# Designing a minibinder for a *Haloferula* DUF2017 family protein

Target sequence: MKAAPTLDGRVRIDPESELDLIVLRSIIPDAQGNGEALAARLGTGMDPSASEDWEDFVKPDLEEQFNQQVLTVAGVLAEAKPGVPLFIGKEDSDSWYGALNQARLALHDQHGFDDEEELEEMSEERAAARIRSHFYQVLQGLLLDVLMFP

Starting binder: MSKREALRRILRQFLRAADATEDQLRRQDGGSPGSREFRRALRSPQVSRDEVVRVIRRAIRAA

The two are predicted to dock like this:
């Protein structure tokens, strides 16, 4: 699978096989259901009275936004086919970045990755999750460089 | 305190915490400030901050 900037300032993803599509579509089950936890985590560090107001007035809106980001990406990936390029433009960059962020957070929480741990030392399930997490991070880096901070 | 006033207080505290995090990242960058890894380390929290700020400001307008 290839991902690269385009001449017109978008990000292009080329899924070359069904396996590439399986990896790409894994963003959704990895991210799904994690919007509440992320919204809660973003409110840590406030004083106690502000924390209560965060829970009441901000967290539900953030959770809804995070869930919508996942749904937006899911809609694009549902129509993806091998050999058919996908394009991410500036208007979708927040949704893709957010969905990838949720997926990476969830994998990190589930597997507890250690930067010093080698892939050969991991179970098959953890190694596959580490590989997905790295792919998500690479894709987020392209979004930053090409769409968000060109 | 009204919902709008509570949201403005939340926004101020969030921005203060986000500014402190950014300052810490800049101080820790004694190595390679122009590198791709440094640029990503600085920009990733900014994207998350900007997203949260937009949600809070939208909530303020609706309150």
């Amino acid at each position: 699978m290839k991902a690269a900037p385009t001449l017109d300032g978008r990000v292009r993803i080329d899924p070359e096989s069904e396996l590439d599509l399986i990896v790409l579509r894994s963003i959704i089950p990895d991210a799904q259901g994690n919007g509440e936890a992320l919204a809660a985590r973003l409110g840590t560090g406030m004083d106690p009275s502000a924390s209560e107001d965060w829970e009441d007035f901000v967290k539900p809106d953030l959770e809804e936004q995070f869930n919508q980001q996942v749904l937006t990406v899911a809609g694009v990936l549902a129509e993806a086919k091998p050999g058919v390029p996908l394009f991410i433009g500036k208007e979708d960059s927040d949704s893709w970045y957010g969905a990838l962020n949720q997926a990476r957070l969830a994998l990190h929480d589930q597997h507890g990755f250690d930067d010093e741990e080698e892939l050969e030392e991991m179970s098959e399930e953890r190694a596959a999750a580490r590989i997905r997490s790295h792919f998500y991070q690479v894709l987020q880096g392209l979004l930053l460089d090409v769409l968000m901070f060109p | 305190m009204s919902k709008r006033e509570a949201l403005r207080r939340i926004l101020r505290q969030f921005l203060r915490a986000a500014d402190a995090t950014e300052d810490q990242l800049r101080r820790q960058d004694g190595g390679s400030p122009g590198s791709r890894e440094f640029r990503r380390a600085l920009r990733s929290p900014q994207v998350s901050r900007d997203e949260v700020v937009r949600v809070i400001r939208r909530a303020i307008r609706a309150a």

Every structure and binding outcome here is a computed prediction, not a measurement.

## Round 1: L7Y/R54Y

Problem: Rate the predicted effect of L7Y/R54Y on the starting binder: helps, hurts, or neutral?

Solution: It hurts badly, so the starting binder remains the parent, the best design so far. In the parent, L7 in helix 1 rests against target F57, and R54 in helix 2 forms a salt bridge with target D94. The variant has no reliable docked position. Added bulk at position 7 or lost charge at 54 could be responsible.

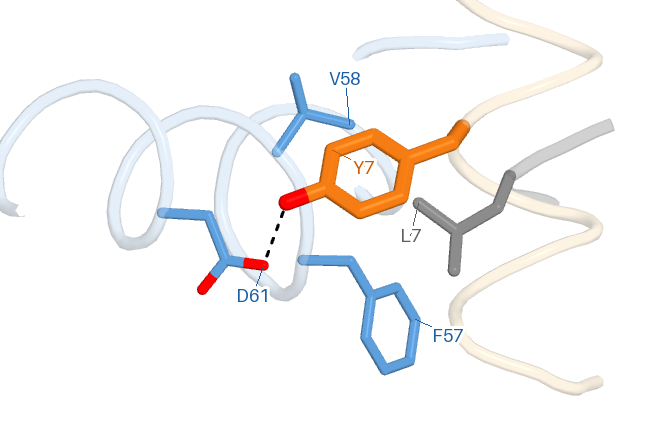
L7Y near target F57, V58 and D61, with the old side chain gray, the new one orange and target residues blue. Each close-up shows one of several predicted models, with close polar atoms joined by dashes; the text follows the consensus of the predictions, so the two can differ.

## Round 2: K3N

Problem: Is K3N predicted to make the binder stickier toward the target?

Solution: No, likely far less sticky, and the parent stays. Binder K3, early in helix 1, lies against target F57. With asparagine, the binder cannot be placed with confidence. Lysine's long, positively charged side chain may suit the aromatic ring better than a short amide does.

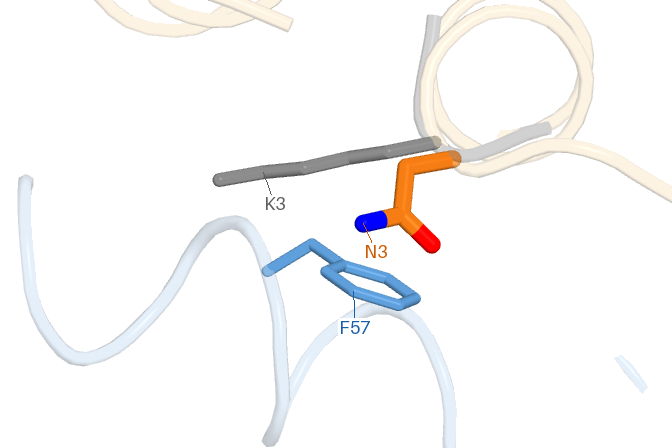
K3N beside target F57.

## Round 3: A59P

Problem: What is the expected binding outcome of A59P?

Solution: Probably much diminished binding, so the swap is dropped. Binder A59 only grazes target F57 and D61, yet the variant finds no convincing fit. Proline lacks a backbone NH for helical hydrogen bonding and may distort helix 2.

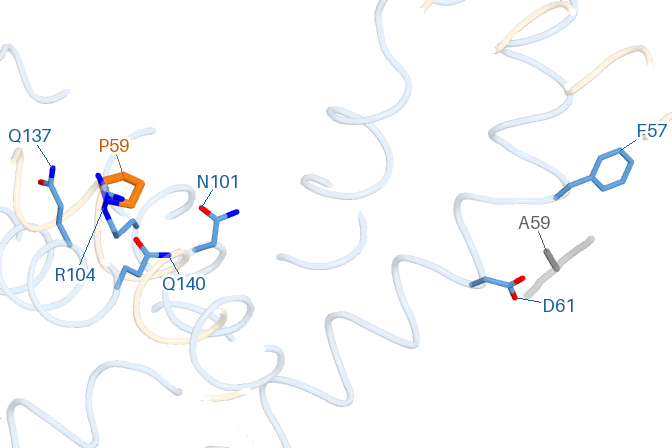
A59P laid onto the parent's pose, with target residues including F57 and D61.

## Round 4: K3L

Problem: Is the K3L variant predicted to be the better binder?

Solution: No, predicted far worse, and K3 stays. Leucine could in principle replace lysine's nonpolar contact with target F57, but no dependable complex emerges. Since asparagine also fares badly, lysine's reach or charge may be what counts.

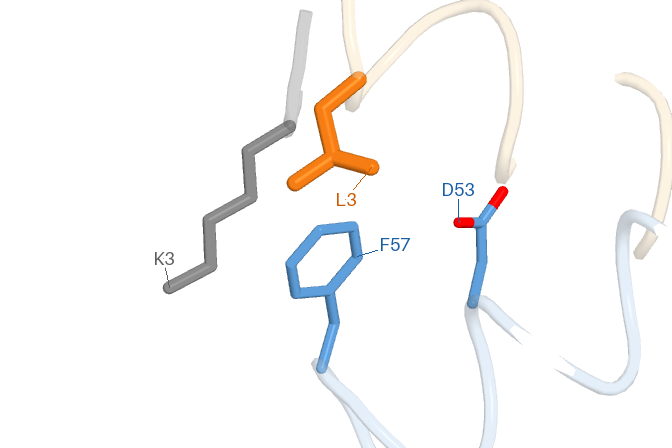
K3L laid onto the parent's pose, beside target D53 and F57.

## Round 5: E51H

Problem: Rate the predicted effect of E51H: helps, hurts, or neutral?

Solution: It helps, and the variant becomes the parent. Binder E51, in helix 2, hydrogen-bonds to target Q69. Histidine bonds to target Q65 instead and also leans on target F66. A polar ring seems well matched to a spot that mixes amide and aromatic side chains.

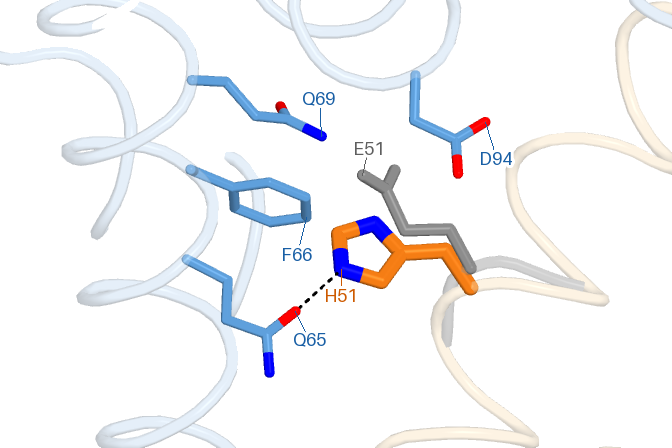
E51H among target Q65, F66, Q69 and D94.

## Round 6: I10V/S48Y

Problem: Is I10V/S48Y predicted to make the binder stickier?

Solution: Yes, likely stickier, and both swaps carry forward. In helix 2, binder S48 hardly reaches target N101. Tyrosine hydrogen-bonds to that residue and nestles among target L38, L42, F66 and Y97.

In helix 1, the smaller V10 keeps target M46 and D53, gives up W54 and V58, and picks up A50. Binder R43 also gains contact with target L144, while binder A6 eases off target D53. Filling the largely nonpolar pocket with tyrosine is a plausible explanation, but neither swap is tested alone.

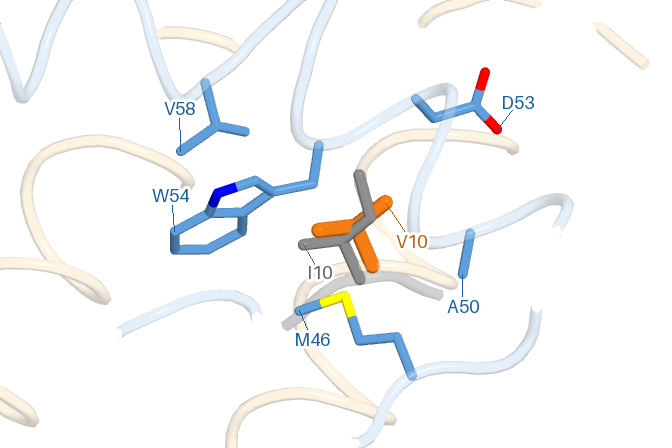
I10V with target M46, A50, D53, W54 and V58.

## Round 7: T21A

Problem: What is the expected binding outcome of T21A?

Solution: Probably unchanged binding, so the parent is kept. Neither threonine nor alanine at this helix 1 position touches the target consistently. Binder R43 loses its contact with target L144, at no evident cost.

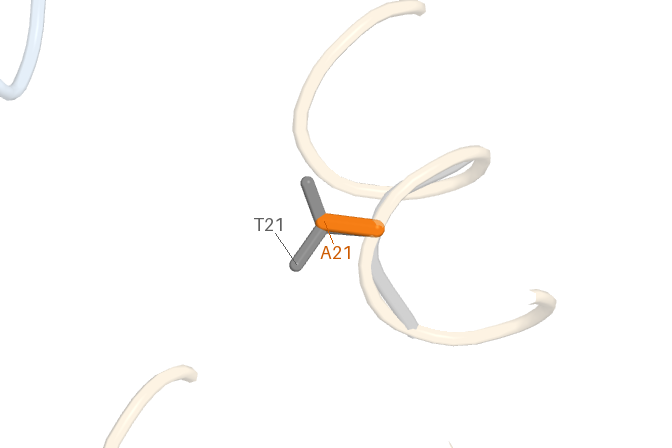
T21A, with no target residue close enough to draw.

## Round 8: V52I

Problem: Is the V52I variant predicted to be the better binder?

Solution: No, predicted far worse, and V52 stays. This helix 2 valine sits against target W54 and L62. Isoleucine keeps both and adds target L42. Elsewhere, however, binder R9 loses its hydrogen bond to the backbone of target S49 and its contact with A50, and binder R40 leaves target G141. One extra carbon in a snug site may unseat the binder's other contacts.

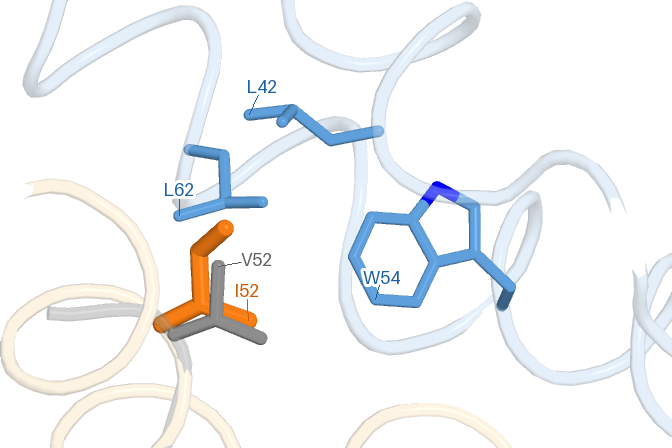
V52I against target L42, W54 and L62.

## Round 9: K3M/V52L

Problem: Rate the predicted effect of K3M/V52L: helps, hurts, or neutral?

Solution: It hurts badly, and neither swap is kept. The parent holds target F57 with K3, and target W54 and L62 with V52, whereas the variant's placement is uncertain. Removing the lysine and enlarging the valine have each been costly before, so either could be at fault.

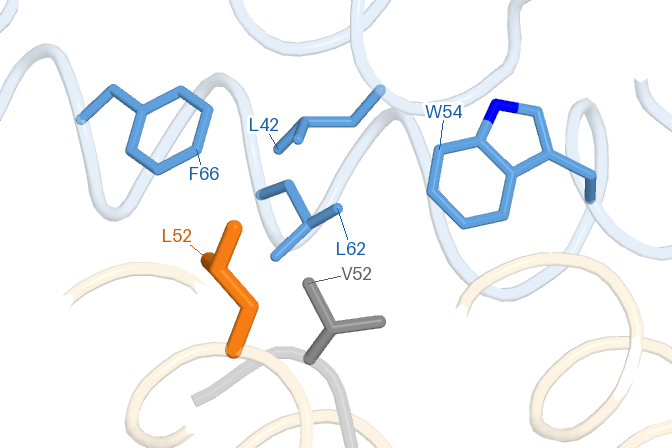
V52L near target L42, W54, L62 and F66.

## Round 10: F14Y/Y48L

Problem: Is F14Y/Y48L predicted to make the binder stickier?

Solution: No, likely less sticky, so the parent stands. In helix 1, binder Y14 meets target M46 and W54 just as F14 does. Binder L48 retains target L42 and F66 but loses L38, Y97 and N101, including the hydrogen bond. An underfilled pocket may explain the decline, although the new hydroxyl at position 14 could contribute.

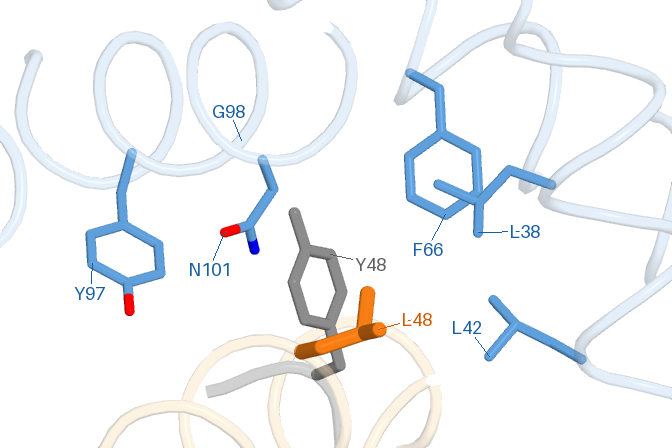
Y48L among target L38, L42, F66, Y97 and N101.

## Round 11: H51I

Problem: What is the expected binding outcome of H51I?

Solution: Probably diminished binding, and H51 stays. Isoleucine gives up histidine's hydrogen bond to target Q65 and its contact with F66, merely brushing target L62, Q65, Q69 and D94. The binder shifts: its F38 meets target Q137, but its R43 nears the like-charged target R41. Binder R40 loses target G141 and the D145 salt bridge, and binder V10 leaves target D53. Histidine's combination of ring and polarity may help hold the binder in register.

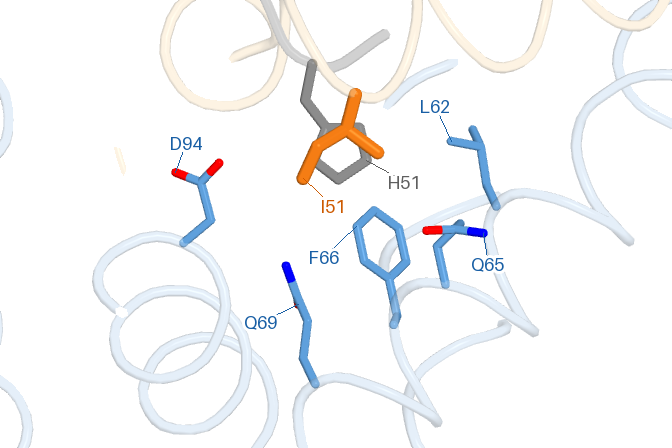
H51I near target L62, Q65, F66, Q69 and D94.

## Round 12: S44H

Problem: Is the S44H variant predicted to be the better binder?

Solution: Yes, predicted better, and it becomes the parent. Binder S44, in helix 2, hydrogen-bonds to target Y97. Histidine preserves that bond and also presses against the tyrosine. The gain probably comes from covering more surface while keeping the polar partner satisfied.

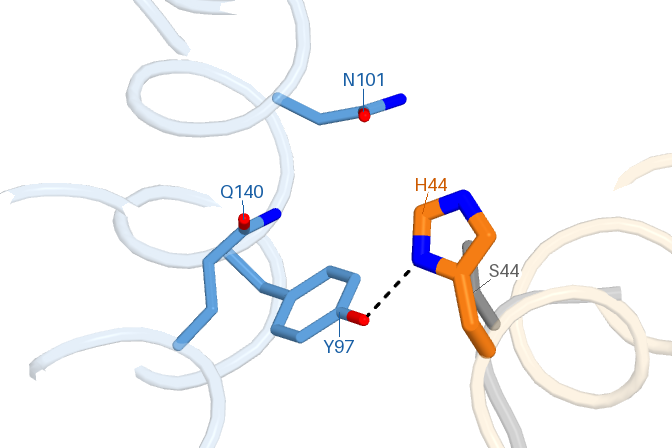
S44H beside target Y97, N101 and Q140.

## Round 13: A6K

Problem: Rate the predicted effect of A6K: helps, hurts, or neutral?

Solution: It hurts, so A6 stays. This helix 1 alanine only skims target D53. Lysine makes fuller contact but forms no salt bridge, while binder R9 loses target A50 and binder R40 loses target L144. The long side chain may crowd R9, which already pairs with target D53.

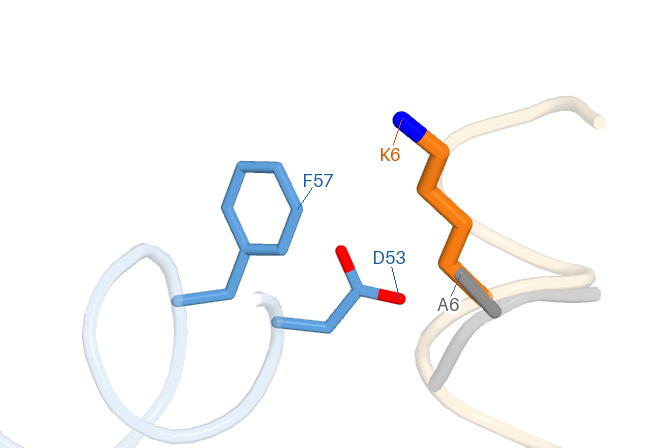
A6K near target D53 and F57.

## Round 14: R43Q/Q46W

Problem: Is R43Q/Q46W predicted to make the binder stickier?

Solution: No, likely far less sticky, and both helix 2 swaps are dropped. Binder R43 lies along target L144 and F149 and forms a salt bridge with target D145. Glutamine loses all of these and makes only glancing contact with target R41, L42 and N101. Binder W46 settles against target F149, which Q46 scarcely reaches.

Binder R40 also loses its bridge to target D145, binder H44 its hydrogen bond to target Y97, and binder F14 its contact with target M46. This round alone cannot divide the blame.

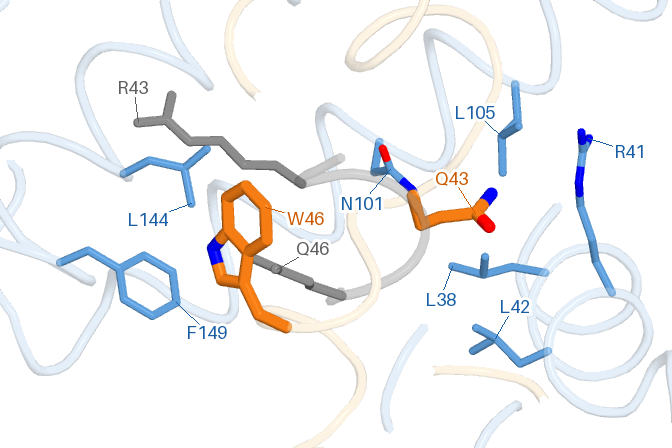
R43Q/Q46W with the parent laid onto the new pose, near target R41, L42, N101, L144 and F149.

## Round 15: Q46W

Problem: What is the expected binding outcome of Q46W alone?

Solution: Probably diminished binding, and the parent stays. Tryptophan again turns a faint contact with target F149 into a firm one. Binder F14 again loses target M46, which binder Q13 now touches, so the bulky ring may disturb how helix 1 sits. The decline is smaller than in round 14, suggesting that R43Q adds harm of its own.

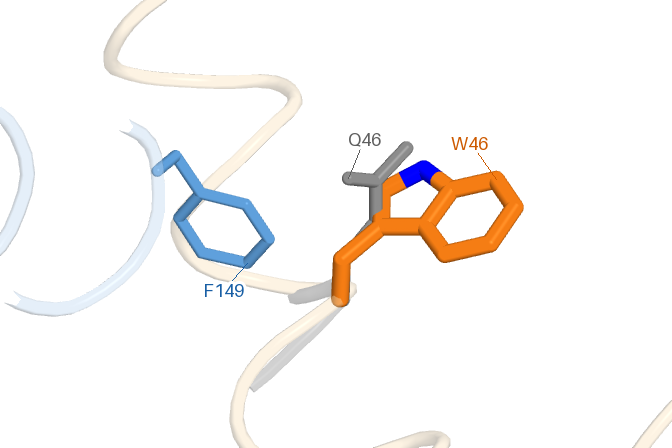
Q46W beside target F149.

## Round 16: R40H

Problem: Is the R40H variant predicted to be the better binder?

Solution: No, predicted comparable, so R40 is kept. This helix 2 arginine touches target G141 and L144 and forms a salt bridge with target D145. Histidine reaches all three, replacing the bridge with a hydrogen bond, and binder H44 gains contact with target N101. A hydrogen bond may suffice because binder R36 and R43 still offset the charge of target D145.

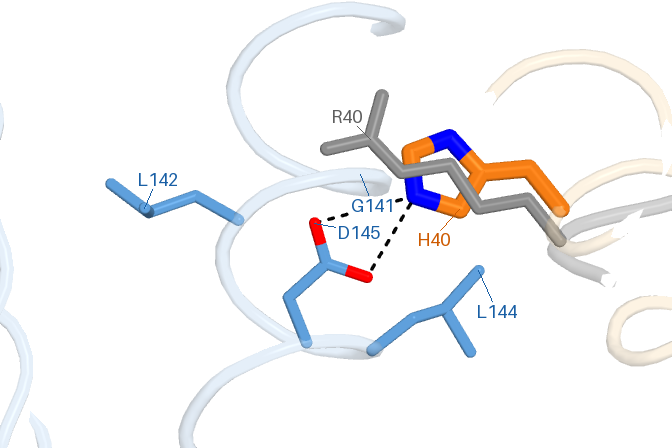
R40H with target G141, L142, L144 and D145.

## The best design

The best design comes from round 12 and carries I10V/S44H/S48Y/E51H. It is predicted to bind far better than the starting binder, with a confidently modelled interface.

Final binder: MSKREALRRVLRQFLRAADATEDQLRRQDGGSPGSREFRRALRHPQVYRDHVVRVIRRAIRAA

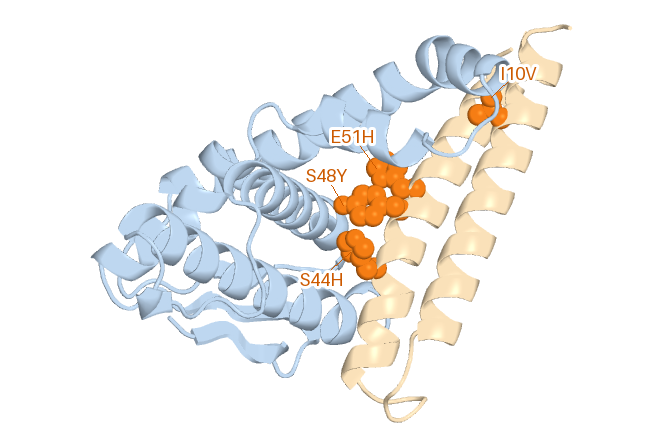
The final complex, with the target pale blue, the binder pale orange and the changed side chains as orange spheres.

## What this target wants

On binder helix 2, the predictions favor rings that can both pack and hydrogen-bond: H44 against target Y97, H51 against target Q65 and F66, and Y48 in the pocket by target N101, though Y48 is never tested alone. They also favor a compact V52 against target W54 and L62, supported by nonpolar binder V47, V55 and I56. Binder R36, R40 and R43 surround target D145. R43 appears worth keeping, while position 40 tolerates histidine.

On helix 1, the predictions favor lysine at position 3, which shares target F57 with binder L7, and a small residue at 6. Binder R9 and Q13 supply polar links to target D53, S49 and D47, while binder V10 and F14 cover target M46.

The predictions argue against extra bulk at binder positions 6, 46 and 52, isoleucine at 51, and proline at 59. A new contact can come at the expense of several existing ones, so judge each swap across the whole interface.